# Designing a minibinder against Branchiostoma cytochrome b5

The binder covers a mostly helical surface of cytochrome b5 from Branchiostoma, where nonpolar side chains lie among acidic residues and loop histidines. It is a 66-residue minibinder that meets this surface mainly through its second helix.

Target sequence: MGEQKKEQPDLKQFSQEEVDKHTTGTSAWIVIHDKVYDVTKFLEEHPGGEEVLLEQSGKDGTEAFEDVGHSEDARELMENYLIGELRDEDKAANKYPEKRDMWKSSGNGSTRCTLQ

Starting binder sequence: SEIEELRRDIAYTAEMAERTRRELRRAERRGASEEEIRRIKARLAMYYMYLPLLKIELEEALRAQQ

Predicted complex (target, then binder):
């Protein structure tokens, strides 16, 4: 129970506010599964790709990443561009602050009207 | 071979990117919601990120073949 929430010794933690600063042609970051990736070098790889990548920079791309059906190999290749992760309060699982105080399960009630 | 698989993956990913660009243009013409357009653009971005990853891997595989 002790140290799991305190420290990520090998990953730098970023606030969403910090990630929001990296949306330019000189520095562009994307969030996938609460991890932060530097995608700056991909901006010039394809005609029209820079605009689309910059529009996604600073945002959570997790749903889109899974929708395109990335393989296990794609995840391994992405590790080369990993620079950190979102701090705990900015992670998707912590969008509901009551998570910390919810010891009694409210069951499998639909939470569709709340963002996940 | 690994090289043949990488070339097929690159070709597939490039085609999916083109299909997604066409999907985006169609959604824009019919006045789709901002949310639908955002989701299409996000998918397109993932393909444009994935292509250079595969190309780097192909280059390494070709060098290792030597």
């Amino acid at each position: 129970m002790g140290e799991q929430k305190k420290e990520q010794p090998d990953l730098k933690q970023f606030s969403q506010e910090e990630v929001d600063k990296h949306t330019t042609g000189t520095s562009a970051w994307i969030v996938i599964h609460d991890k932060v990736y530097d995608v700056t070098k991909f901006l010039e790889e394809h005609p029209g790709g820079e605009e689309v990548l910059l529009e996604q920079s600073g945002k959570d791309g997790t749903e889109a990443f899974e929708d395109v059906g990335h393989s296990e190999d794609a995840r391994e290749l992405m590790e080369n561009y990993l620079i950190g992760e979102l701090r705990d309060e900015d992670k998707a699982a912590n969008k509901y602050p009551e998570k910390r105080d919810m010891w009694k399960s409210s069951g499998n009630g639909s939470t569709r009207c709340t963002l996940q | 071979s690994e090289i043949e698989e990488l070339r097929r993956d690159i070709a597939y990913t490039a085609e999916m990117a083109e299909r997604t660009r066409r999907e985006l243009r169609r959604a824009e013409r019919r006045g789709a919601s901002e949310e639908e357009i955002r989701r299409i653009k996000a998918r397109l971005a993932m393909y444009y990120m994935y292509l250079p990853l595969l190309k780097i891997e192909l280059e390494e595989a070709l060098r290792a073949q030597q």

All structures here, and all shifts in binding, come from computation and have not been checked by experiment. Each variant makes one or more swaps in the reference, the best binder so far, which is initially the starting design.

1. Q: Binder Glu57 rests against target Leu77. What does reversing its charge with Glu57→Arg do? A: Predicted binding is about the same, and the reference stays. Arg57 also touches target Leu77, so this contact probably uses the carbon stem that both side chains have.

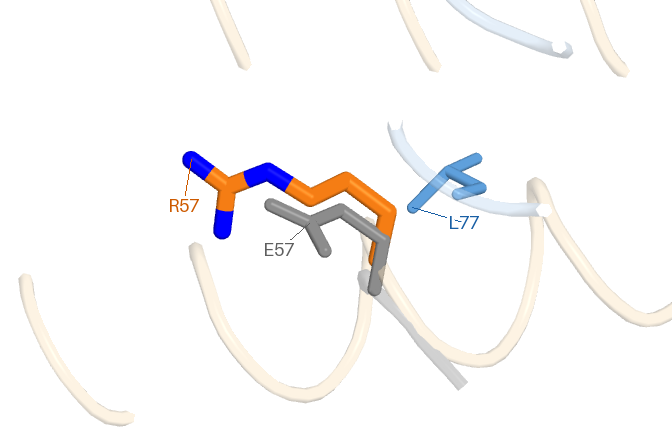
Glu57→Arg beside target Leu77, with the old side chain in gray, the new one in orange and the target in blue. Dashes in these pictures mark polar contacts in a single prediction; some don't hold up in repeat predictions, and the text doesn't count them.

2. Q: Binder Leu53 sits among target Phe42, Leu77, Met78 and Tyr81, and binder Glu57 touches that same leucine. How does Leu53→Tyr with Glu57→Val fare? A: The modelled interaction gets weaker, and both swaps are dropped. Tyr53 meets only target Leu77 and Asn80, while Val57 has no lasting contact. Tyrosine may fit this nonpolar cluster poorly, though either swap could be responsible.

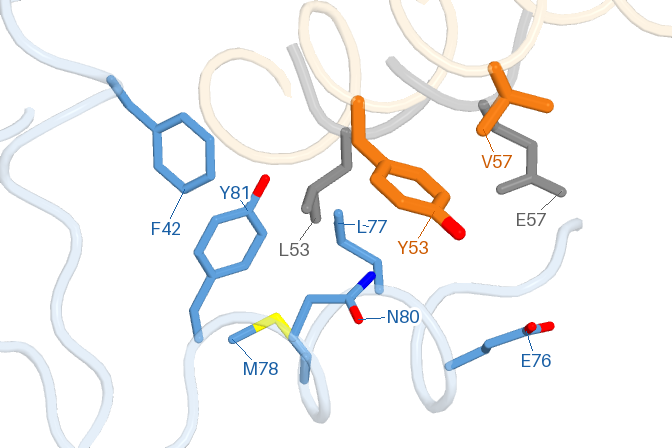
Leu53→Tyr and Glu57→Val with target Phe42, Leu77, Met78, Asn80 and Tyr81.

3. Q: Binder Ala42 grazes target Gln56 and Ala64, and binder Tyr50 lies against target Ala74. What follows from Ala42→Thr with Tyr50→Thr? A: The pair is expected to hurt and is not kept. Thr42 gains a hydrogen bond to target Gln56, while Thr50 trades target Ala74 for His70. Lost reach at position 50 may outweigh the new bond, but the two effects cannot be separated.

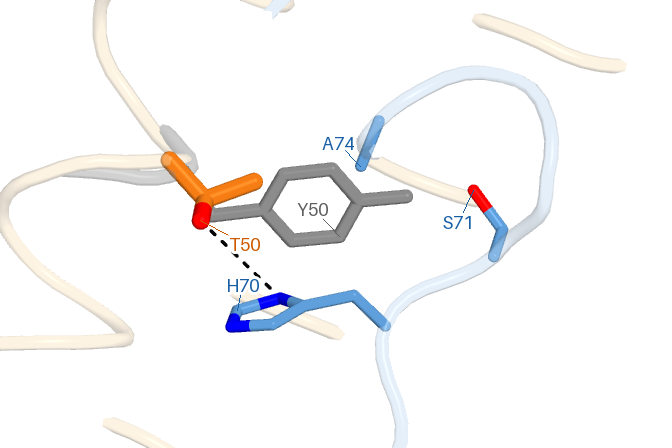
Tyr50→Thr with target His70, Ser71 and Ala74.

4. Q: Binder Arg39 brushes target Glu63, and binder Tyr48 spans target His46, Gly49 and Leu53. What happens with Arg39→Gly and Tyr48→Asn? A: Predicted binding weakens, so the reference stands. Asn48 keeps only target His46, and Gly39 has no steady partner. Losing the ring probably uncovers nonpolar surface, and glycine may also loosen the helix.

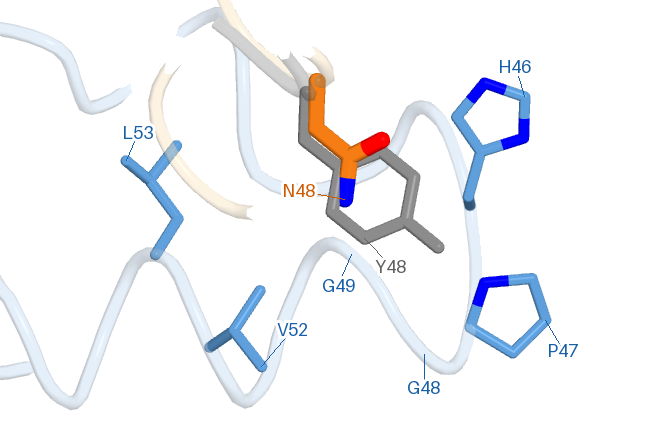
Tyr48→Asn with target His46, Gly49, Val52 and Leu53.

5. Q: Binder Met46 reaches target Ile30, Ala64, Phe65 and Val68. What is the effect of Met46→Ile? A: Little change is expected, and methionine stays. Ile46 loses target Ile30 but holds the other three, which suggests that a shorter nonpolar side chain is enough here.

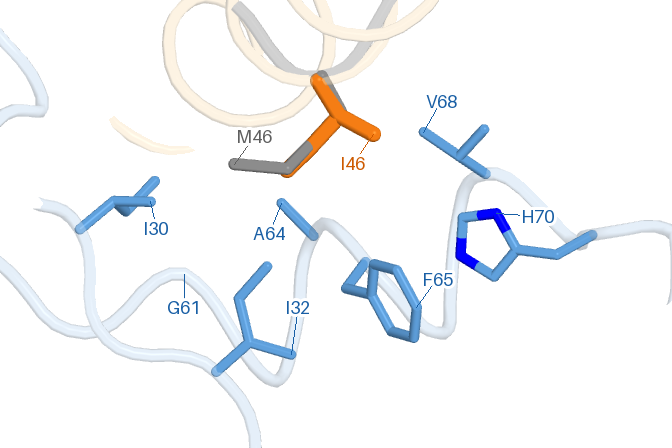
Met46→Ile with target Ile30, Ala64, Phe65 and Val68.

6. Q: Met46→Phe puts a ring against the same four target residues. How does it compare? A: The modelled interaction holds level, and the swap is not adopted. Phe46 adds target Ile32 and Gly61, while binder Met49 leaves target Met78. Shifts among its neighbours may offset what the ring gains.

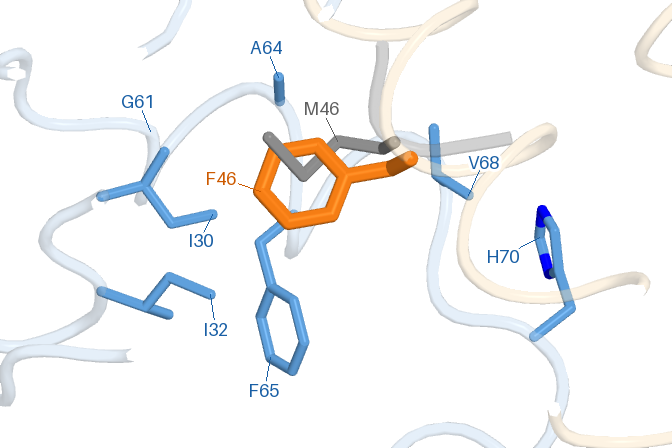
Met46→Phe with target Ile30, Ile32, Gly61, Ala64, Phe65 and Val68.

7. Q: Binder Tyr50 leans on target Ala74. What comes of Tyr50→Glu? A: It is expected neither to help nor to hurt, so tyrosine remains. Glu50 still reaches target Ala74 and hydrogen-bonds to target His70. A long polar side chain can apparently stand in for the ring.

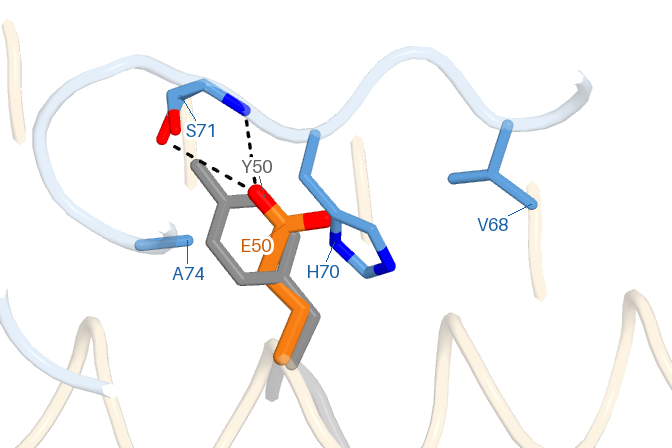
Tyr50→Glu with target Val68, His70, Ser71 and Ala74.

8. Q: Binder Pro52 lies within the second helix, against target Phe42 and Glu45. What does Pro52→Ile do? A: Computed binding is much as before, and the reference is unchanged. Ile52 keeps both contacts and adds target His46. Any benefit from removing a helical proline may be cancelled by isoleucine's branched bulk.

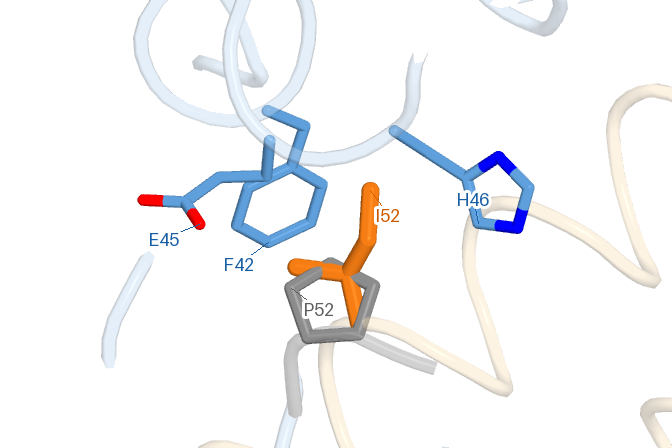
Pro52→Ile with target Phe42, Glu45 and His46.

9. Q: Pro52→Ala replaces the same proline beside target Phe42 and Glu45. How does it fare? A: The modelled interaction gets stronger, and this variant becomes the reference. Ala52 keeps both partners, binder Ile56 now meets target Phe42, and binder Met49 exchanges target Val39 for Ile32 and Phe65. Small and well suited to a helix, alanine probably lets the neighbouring turns settle against the target.

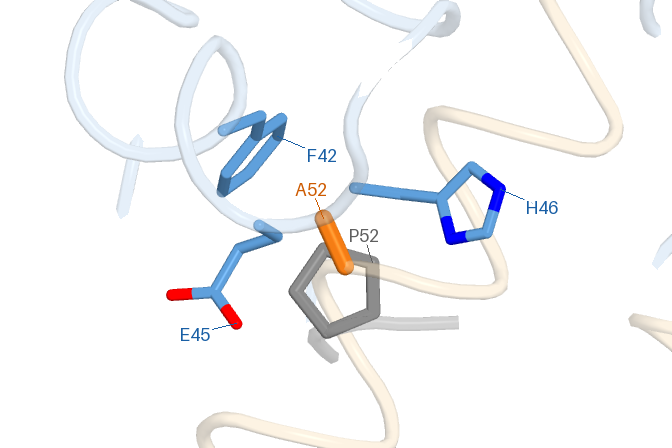
Pro52→Ala with target Phe42, Glu45 and His46.

10. Q: Binder Leu44 touches target Val52, and binder Ala52 touches target Phe42 and Glu45. What about Leu44→Phe with Ala52→Asn? A: Together they are expected to hurt, and neither is kept. Phe44 adds target Gly49, and Asn52 hydrogen-bonds to the backbone of target Phe42, but binder Met49 loses target Ile32. Asparagine's polarity and low helix preference may be the cost, although Phe44 could contribute.

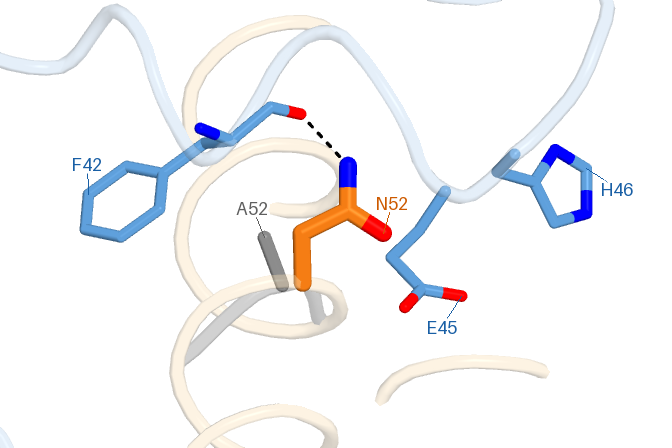
Ala52→Asn with target Phe42, Glu45 and His46.

11. Q: Binder Tyr47 covers target Val68, while binder Ala52 faces target Phe42 and Glu45. What results from Tyr47→Phe with Ala52→Phe? A: The result is a weaker modelled interaction, so the reference holds. Phe47 keeps its contact and Phe52 adds target Tyr81. However, binder Met49 and Ile56 lose the contacts that arrived with alanine, suggesting that a ring at position 52 crowds the helix.

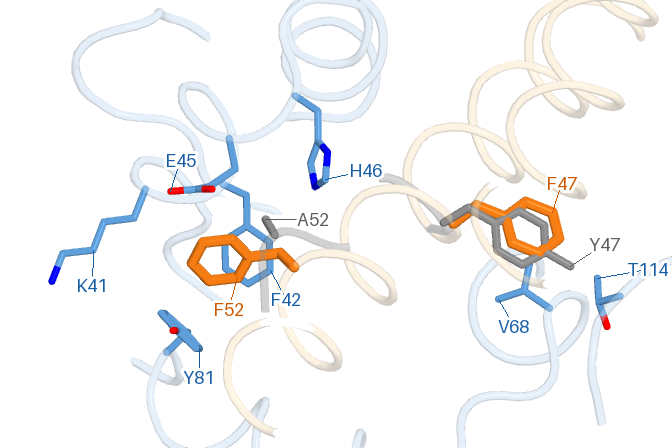
Ala52→Phe and Tyr47→Phe with target Phe42, Glu45, Val68 and Tyr81.

12. Q: Binder Tyr50 now touches target His70 and Ala74, and binder Ile56 touches target Phe42. What do Tyr50→Asp and Ile56→Val do? A: Predicted binding falls, and the variant is set aside. Asp50 hydrogen-bonds to target His70 but misses Ala74, while Val56 leaves target Phe42 and only skims Tyr81. Both side chains are shorter, so lost reach at either could explain it.

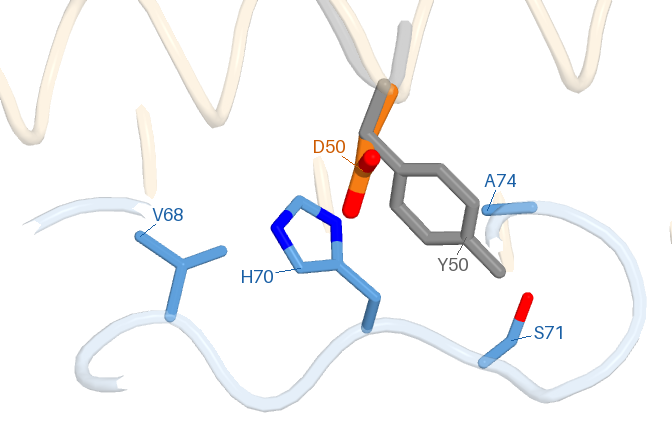
Tyr50→Asp with target Val68, His70, Ser71 and Ala74.

13. Q: Binder Leu53 contacts target Phe42, Leu77, Met78 and Tyr81, with binder Glu57 also on target Leu77. How does Leu53→Ile with Glu57→Arg compare? A: This pair is expected to help, and both swaps enter the reference. The new residues keep the same partners, so the contacts do not explain the gain. Since Arg57 alone is neutral in the starting design, isoleucine's shape may matter more, but it is not tested alone.

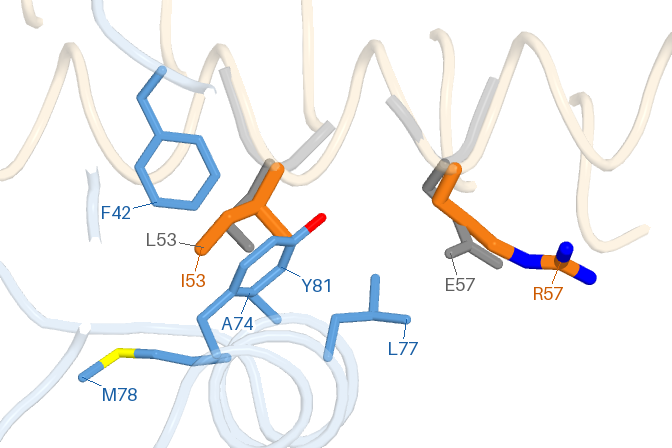
Leu53→Ile and Glu57→Arg with target Phe42, Leu77, Met78 and Tyr81.

14. Q: Binder Glu5, on the first helix, lies near the like charge of target Asp73, and binder Met46 still meets target Ile30, Ala64, Phe65 and Val68. What follows from Glu5→Arg with Met46→Ile? A: The modelled interaction hardly moves, and the reference stays. Arg5 forms a salt bridge with target Asp73, and Ile46 again loses target Ile30. The bridge may be worth little because water competes for both charges.

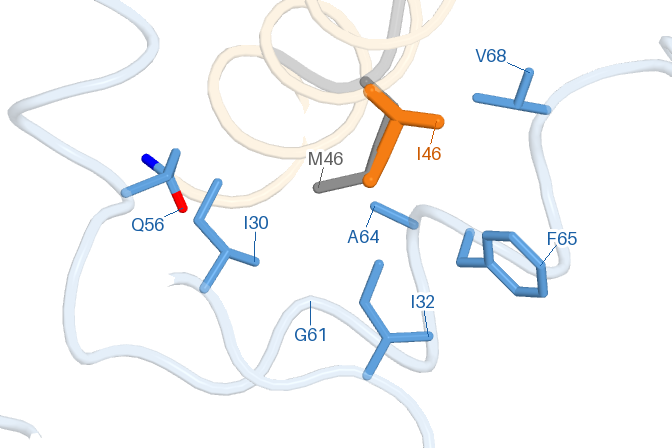
Met46→Ile with target Ile30, Ala64, Phe65 and Val68.

15. Q: Binder Tyr47 rests on target Val68, and binder Ile56 on target Phe42. What happens with Tyr47→Phe and Ile56→Val? A: These swaps are expected to hurt and are discarded. Phe47 keeps its partner, but Val56 again loses target Phe42, and binder Tyr48 loses target Leu53. The shorter valine is a plausible cause, though the missing tyrosine hydroxyl could also matter.

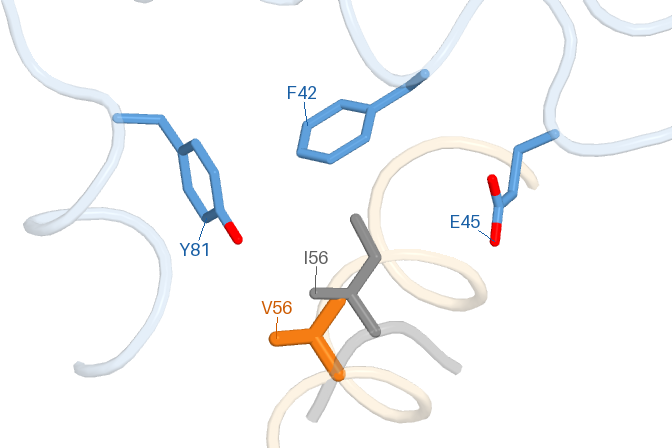
Ile56→Val with target Phe42, Glu45 and Tyr81.

16. Q: With Ala52, Ile53 and Arg57 in the binder, its Met46 still touches target Ile30, Ala64, Phe65 and Val68. What does Met46→Phe do here? A: The modelled interaction gets weaker, so methionine is retained. Phe46 again adds target Ile32 and Gly61, but binder Leu44 and Tyr48 lose target Val52 and Leu53, respectively. The ring, tolerated in the starting design, may be harder to accommodate as the helix now sits.

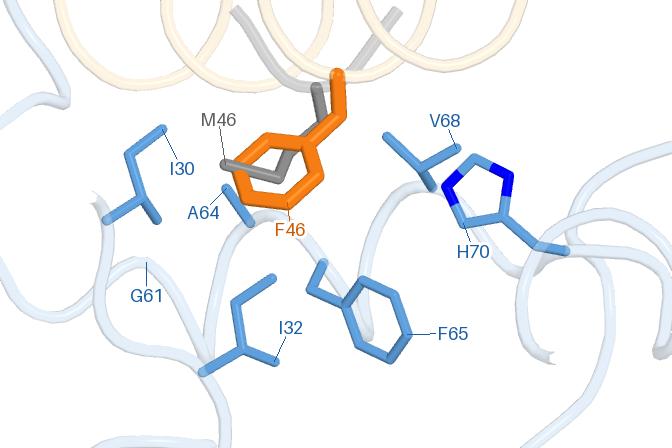
Met46→Phe with target Ile30, Ile32, Gly61, Ala64, Phe65 and Val68.

The best design is variant 13, which carries Pro52→Ala, Leu53→Ile and Glu57→Arg. Its predicted binding is far better than that of the starting design, and its interface is modelled with confidence.

Final binder sequence: SEIEELRRDIAYTAEMAERTRRELRRAERRGASEEEIRRIKARLAMYYMYLAILKIRLEEALRAQQ

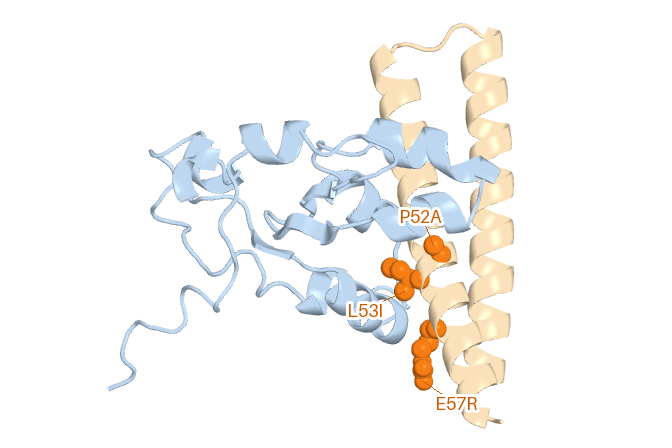
The final complex, with the target in pale blue, the binder in pale orange and the side chains that differ from the start as orange spheres.

Against this target, the predictions favor a helix with a broad nonpolar face. Binder Met46 covers target Ile30, Ala64, Phe65 and Val68, and isoleucine serves about as well. Binder Tyr48 lies across target Gly49, Val52 and Leu53, while binder Met49, Ile53 and Ile56 gather around target Phe42. Position 52 does best with small, helix-friendly alanine, position 53 with a branched aliphatic side chain, and position 50 with one long enough to reach target Ala74. Binder Arg39 and Lys41 pair with target Glu63 and Glu55, though an added salt bridge to target Asp73 brings no evident gain.

The predictions disfavor proline at binder position 52 and, in the final design, phenylalanine at 46. Paired swaps also argue, less firmly, against bulky or polar residues at 52, tyrosine at 53, and shorter side chains at 48, 50 and 56. Preserving nonpolar contact along the whole helix appears to count for more than adding a hydrogen bond.